User: The target is a ClbS/DfsB family four-helix bundle protein from a Chloroflexota bacterium, possibly just one domain of it.

Target sequence: MDERRMTSQEVSEAVTRERGRLMGAIRALGDRASTVRVTDEGWTAKDVLAHCIHWVGQIAWGMGARMEQPAWVAGVEGRPSADDWNARVVEHYRLASLEQVIKDFDRAADALAQETRARSDEQINATDAIPWGGNRPLWQQIGAETFDHWPEHTAAIEQAAARDR

Starting nanobody, numbered sequentially: EVQLVESGGGTVQPGGSLRLSCEVSGTNIRISNLGWDRQAPGKQRELVATILYLGETRYADSVKGRFAISRDKDKNTVYLEMNNLKPEDTAVYYCDVVYPDIDIGIFLRSWGQGTQVTVSS

Model: All structures here are computer models, and all effects on binding are predicted from them, not measured.

User: The first round puts glutamine in place of the binder's Ile102, in CDR3. What happens?

Model: Predicted binding is about the same, so the starting design stays. Isoleucine only grazes the target's Trp132 and glutamine makes no lasting contact, so little seems to be at stake.

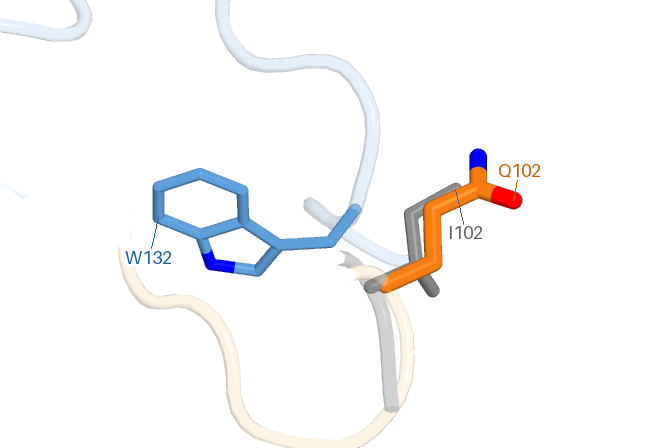
Glutamine in place of Ile102 near Trp132, with the old side chain gray, the new one orange and target residues blue. Dashes in these pictures mark polar contacts in a single prediction; the description keeps to bonds found in a majority of the models.

User: What about arginine in place of Ile104, also in CDR3?

Model: Predicted binding is stronger, making this the best design so far. Isoleucine rests against the target's Arg79, Pro80 and Trp85. Arginine gives up Arg79 but keeps the other two, lies against Val76 and hydrogen-bonds to its backbone, while its own backbone bonds to Trp85. A long side chain with a polar tip probably suits this loop because it can both pack and bond.

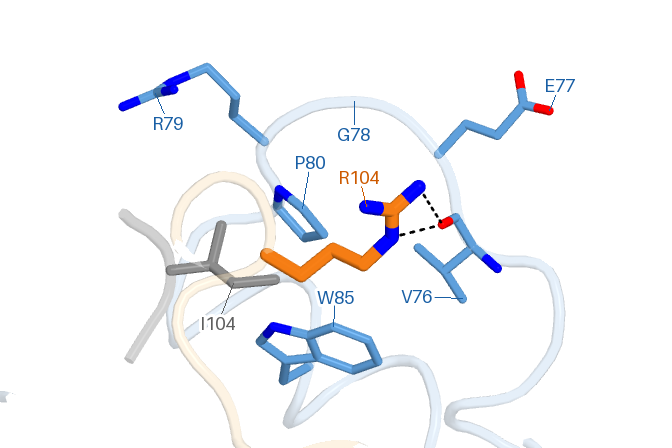
Arginine in place of Ile104, with the target's Val76, Arg79, Pro80 and Trp85.

User: And tyrosine in place of CDR3's Arg109?

Model: That gives weaker predicted binding, so arginine stays. Both residues touch the target's Trp61 and Arg66 and bond through their backbone to Gln69. Tyrosine, however, lacks arginine's hydrogen bonds to the target backbone at Arg66 and Met67, and the salt bridge from the binder's Asp37 to Arg66 disappears. These losses may outweigh removing a positive charge beside Arg66.

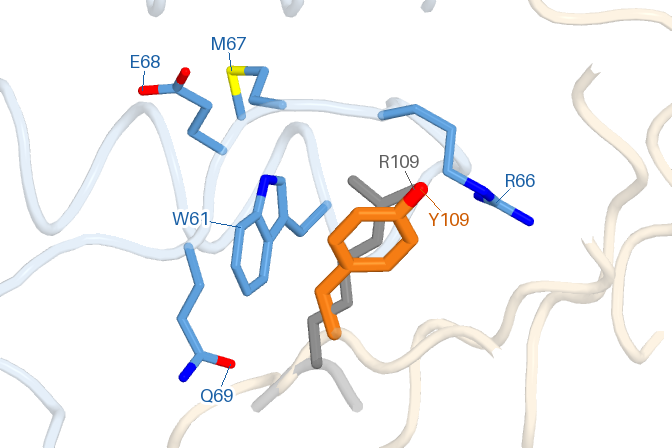
Tyrosine in place of Arg109, with the target's Trp61, Arg66, Met67 and Gln69.

User: How does glycine in place of Arg109 fare?

Model: Predicted binding weakens, and the change is dropped. Without a side chain, the position loses its packing and its bonds to the target's Arg66 and Met67. Only the backbone bond to Gln69 survives.

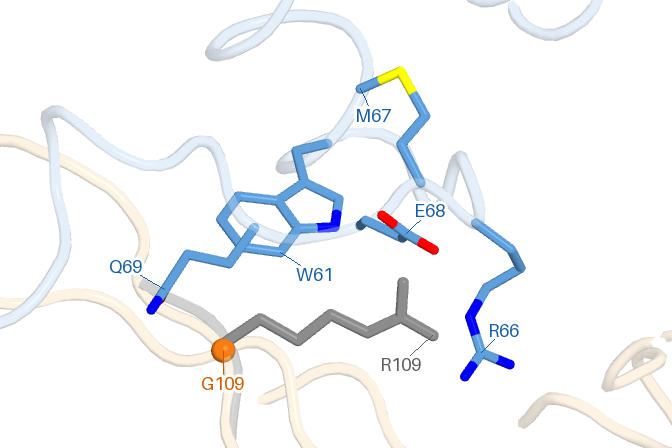
Glycine in place of Arg109, with the target's Trp61, Arg66, Met67 and Gln69.

User: This round combines glutamine in place of Thr50 and tyrosine in place of Arg58, both in CDR2, with aspartate in place of Arg109. The result?

Model: Predicted binding is far weaker, and none is kept. Beforehand, Thr50 hydrogen-bonds to the target's Arg66, Arg58 forms a salt bridge with Glu115, and Arg109 bonds to the backbone around Met67. Afterwards the model cannot place the binder reliably, so neither the new contacts nor the responsible change can be identified.

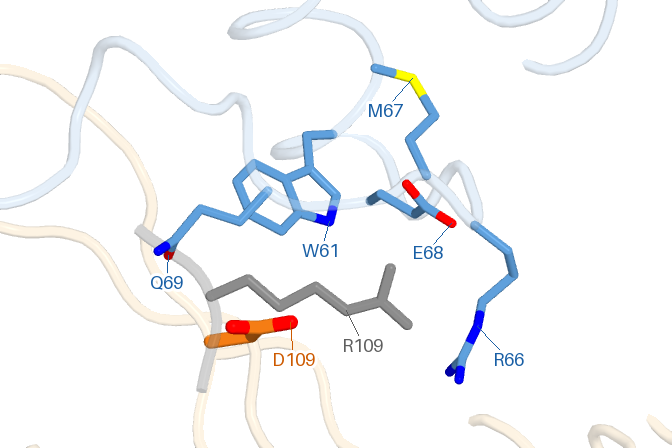
Aspartate in place of Arg109, with the target's Trp61, Arg66, Met67 and Gln69.

User: What does isoleucine in place of Leu108, in CDR3, do?

Model: It weakens predicted binding, so leucine remains. Leucine nestles against the target's Val73, whereas isoleucine merely brushes Trp61 and Gln69. The two are equally large, but isoleucine branches closer to the backbone, which may spoil the fit.

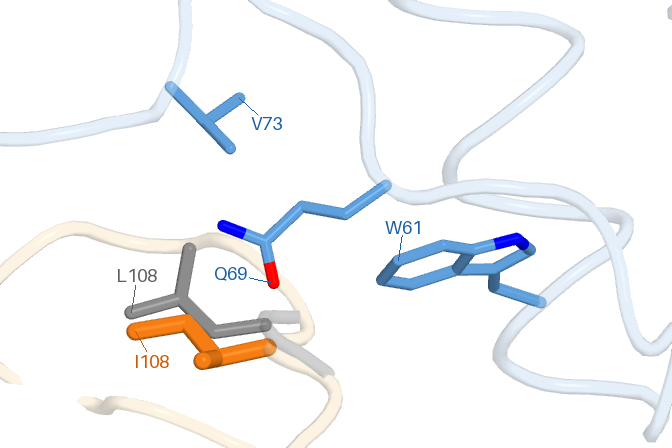
Isoleucine in place of Leu108, with the target's Trp61, Gln69 and Val73.

User: And valine in place of Tyr53, in CDR2?

Model: Predicted binding hardly moves, and tyrosine stays. Tyrosine hydrogen-bonds to the target backbone from Asp128 to Ile130 and lies against Ala129, Ile130 and Pro131. Valine only skims that loop. The contacts don't explain why losing so much costs so little.

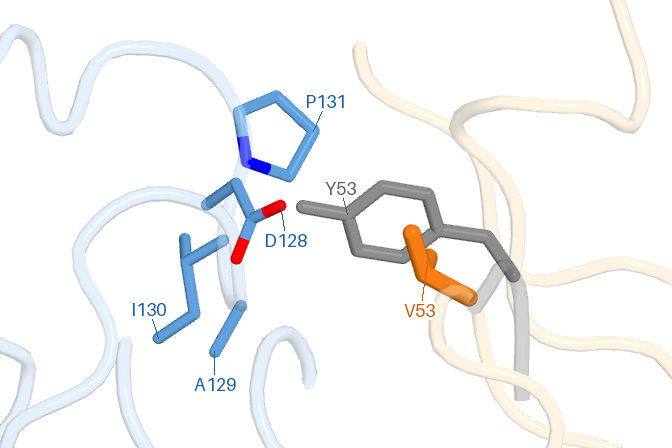
Valine in place of Tyr53, with the target's Asp128 to Pro131.

User: What about arginine in place of Glu56, in the same loop?

Model: Predicted binding is weaker, so it is discarded. Glutamate has only a glancing contact with the target's Gln123, while arginine gains a hydrogen bond to the backbone of Ala118. That gain doesn't account for the outcome, though the reversed charge might be unwelcome near the target's Arg119.

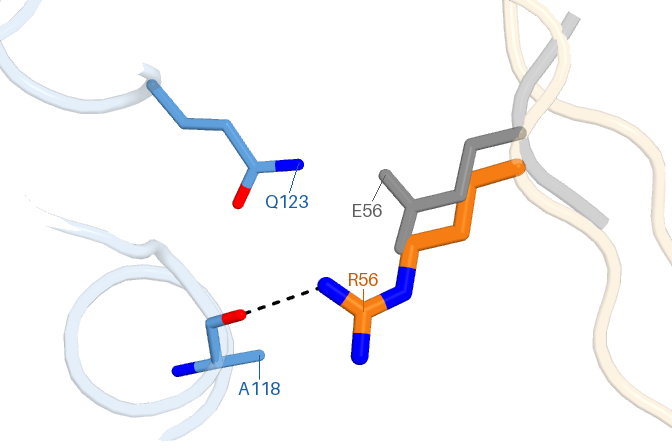
Arginine in place of Glu56, with the target's Ala118 and Gln123.

User: Suppose glutamine goes in place of Phe107, in CDR3.

Model: The prediction is weaker binding, and phenylalanine stays. Its ring fits among the target's Gln58, Trp61, Gly62, Ile130, Pro131 and Trp132. Glutamine adds a hydrogen bond to the Gln58 backbone but packs only against the tryptophans. This largely nonpolar pocket seems to reward filling more than bonding.

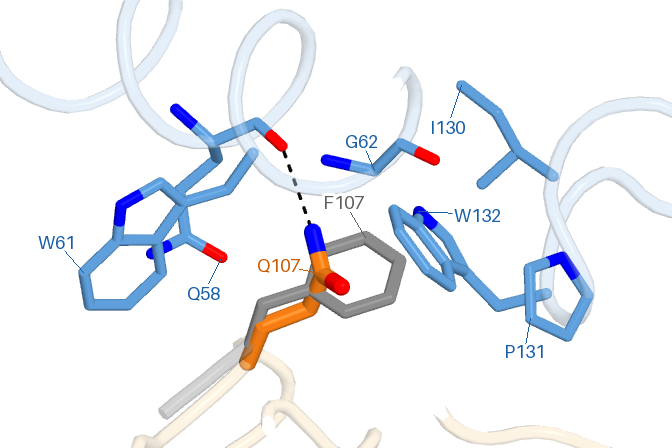
Glutamine in place of Phe107, with the target's Gln58, Trp61, Gly62 and Ile130 to Trp132.

User: How about isoleucine in place of CDR3's Pro100?

Model: Binding is predicted to be stronger, and this becomes the best design so far. Proline touches the target's Pro131 and Trp132, isoleucine only Trp132, so the contacts offer no clear reason. Isoleucine may fit the tryptophan better, or removing proline may let the loop relax.

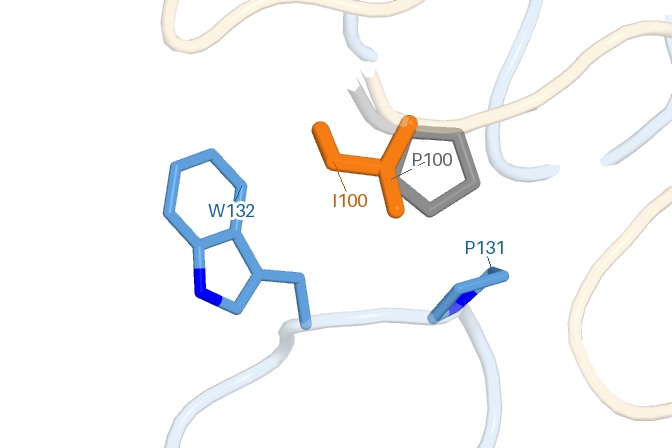
Isoleucine in place of Pro100, with the target's Pro131 and Trp132.

User: And glutamine in place of Arg109?

Model: Predicted binding comes out weaker, so arginine is retained. Glutamine keeps the contacts with the target's Trp61 and Gln69 but loses the hydrogen bond to the Met67 backbone. Tyrosine and glycine lose it too, suggesting that it matters in these designs.

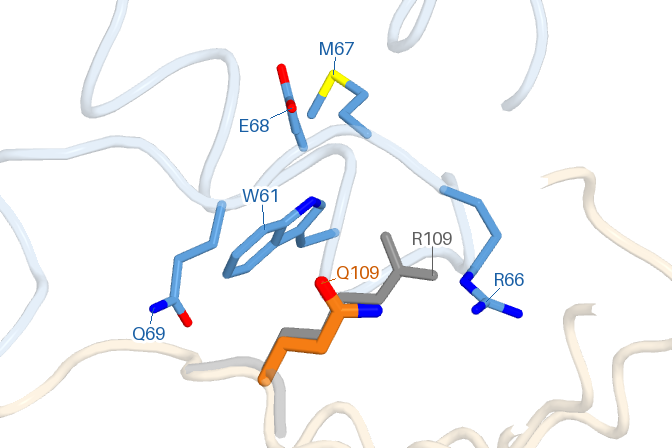
Glutamine in place of Arg109, with the target's Trp61, Arg66, Met67 and Gln69.

User: This round has glycine in place of Ser32 in CDR1, tyrosine in place of Ile100 and glutamine in place of Arg109. What follows?

Model: Predicted binding is far stronger, and all three enter the best design so far. Gly32 brushes the target's Pro131, where serine had no stable contact. Tyr100 takes over the packing against Trp132, and Gln109 again lacks the Met67 bond. The binder's unchanged Arg30 now lies against Pro131 and hydrogen-bonds to the backbone of Pro131 and Trp132, although some contacts with Asp128 and Trp85 are lost.

Glycine's flexibility might let CDR1 settle closer, but no change can be credited separately. Since Gln109 alone weakens predicted binding, the gain probably comes from the other changes or the combination.

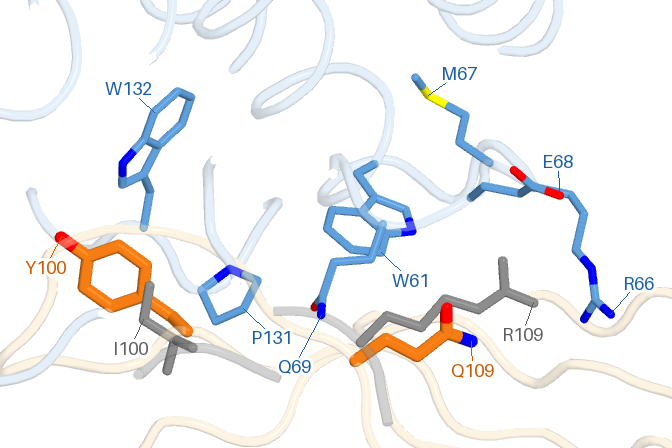
Glutamine in place of Arg109 and tyrosine in place of Ile100, with the target's Trp61, Met67, Gln69, Pro131 and Trp132.

User: What does glycine in place of Leu108 do?

Model: It makes predicted binding far weaker, so leucine stays. The contact with the target's Val73 vanishes, as it does with isoleucine, and the binder's Arg104 loses its packing against Val76. Leucine may both cover Val73 and brace CDR3.

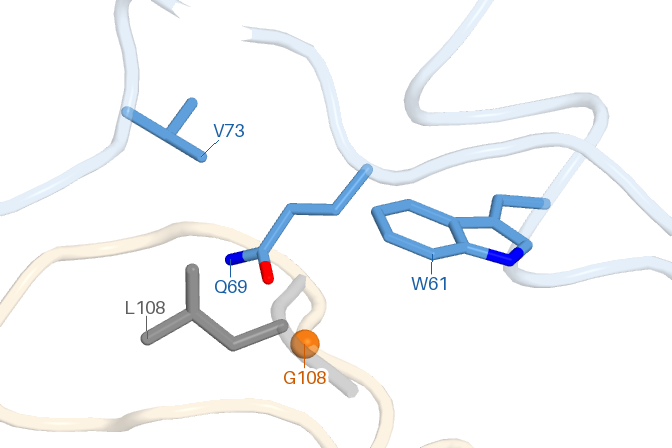
Glycine in place of Leu108, with the target's Trp61, Gln69 and Val73.

User: And phenylalanine in place of Val98, in CDR3?

Model: Weaker binding is predicted, and valine remains. Both sit against the target's Trp61. Phenylalanine also reaches Arg66, but the binder's Asn33 loses its hydrogen bond to the Gly62 backbone, perhaps because the larger ring crowds the site.

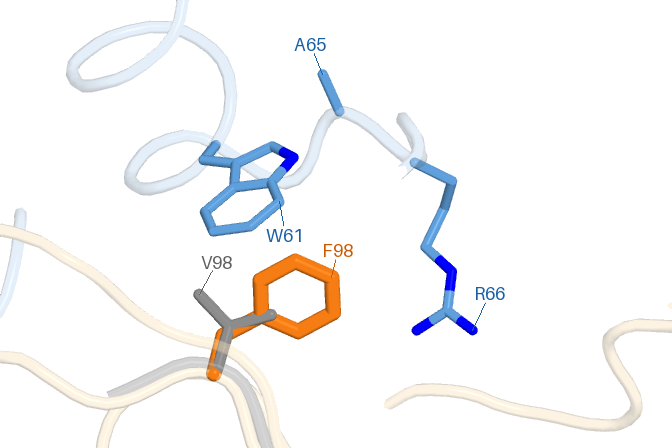
Phenylalanine in place of Val98, with the target's Trp61 and Arg66.

User: What about isoleucine in place of Asn33 in CDR1, tyrosine in place of Leu52 in CDR2 and alanine in place of Tyr100, together?

Model: Predicted binding is far weaker, and all are dropped. Ile33 touches the target's Met63 but cannot make asparagine's hydrogen bonds to the backbone of Trp61 and Gly62. Position 52 stays marginal, and Ala100 contacts Pro131 as well as Trp132. The binder's Arg30 gains a salt bridge to Asp128 but loses its bond to Trp132. Losing Asn33's bonds is a plausible cause, though that change is not isolated.

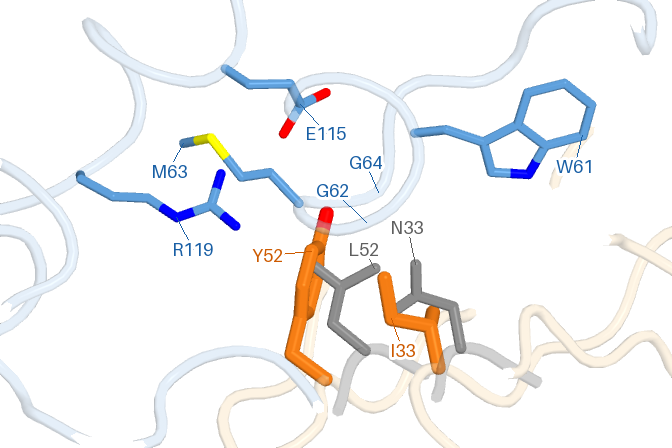
Isoleucine in place of Asn33 and tyrosine in place of Leu52, with the target's Trp61 to Gly64, Glu115 and Arg119.

User: And histidine in place of Tyr53?

Model: Predicted binding is essentially unchanged, so tyrosine stays. Histidine keeps the hydrogen bond to the target's Asp128 and adds one to its backbone, while packing against Asp128 and Pro131 but no longer Ala129 or Ile130. Together with the valine result, this suggests a tolerant position.

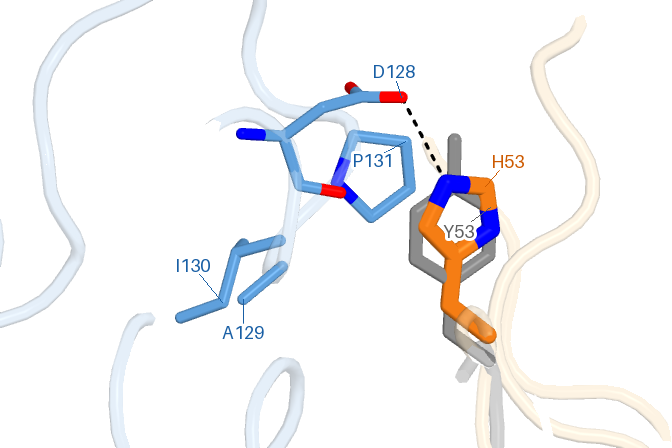
Histidine in place of Tyr53, with the target's Asp128 to Pro131.

User: Which design is best overall?

Model: The one carrying Gly32, Tyr100, Arg104 and Gln109. Its predicted binding is far stronger than the starting design's, and its interface is modelled with confidence.

Final sequence: EVQLVESGGGTVQPGGSLRLSCEVSGTNIRIGNLGWDRQAPGKQRELVATILYLGETRYADSVKGRFAISRDKDKNTVYLEMNNLKPEDTAVYYCDVVYYDIDRGIFLQSWGQGTQVTVSS

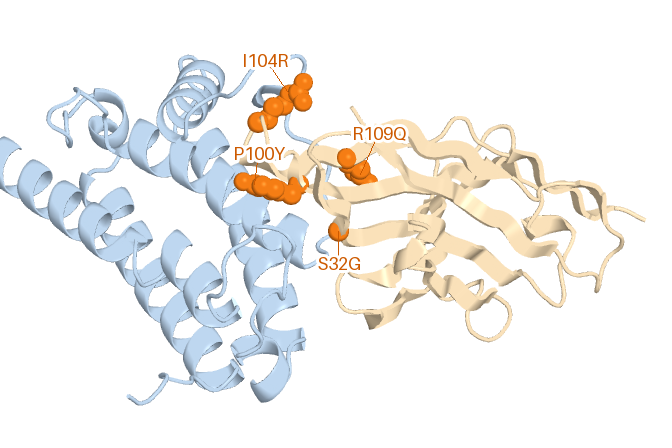
The final complex, with the target pale blue, the binder pale orange and side chains that differ from the start as orange spheres.

User: What does this target want from a binder?

Model: The predictions favor well-fitted nonpolar side chains in CDR3: phenylalanine at 107 in the pocket by the target's Gly62, Pro131 and Trp132, leucine at 108 against Val73, and compact valine at 98 against Trp61. Against Trp132, position 100 does better with isoleucine than proline, and carries tyrosine in the best combination.

Around these, they favor polar groups that reach the target's backbone, most clearly arginine at 104. The best design also bonds this way through Arg30 and Asn33, and pairs its Asp37, Arg58 and Asp103 with the target's Arg66, Glu115 and Arg79, respectively, though none of these is tested alone. At 109, arginine beats every single replacement tried, and glutamine succeeds only alongside Gly32 and Tyr100.

Binder positions 53 and 102 look tolerant. The predictions argue against a polar residue at 107, isoleucine or glycine at 108, a bulky ring at 98 and arginine at 56.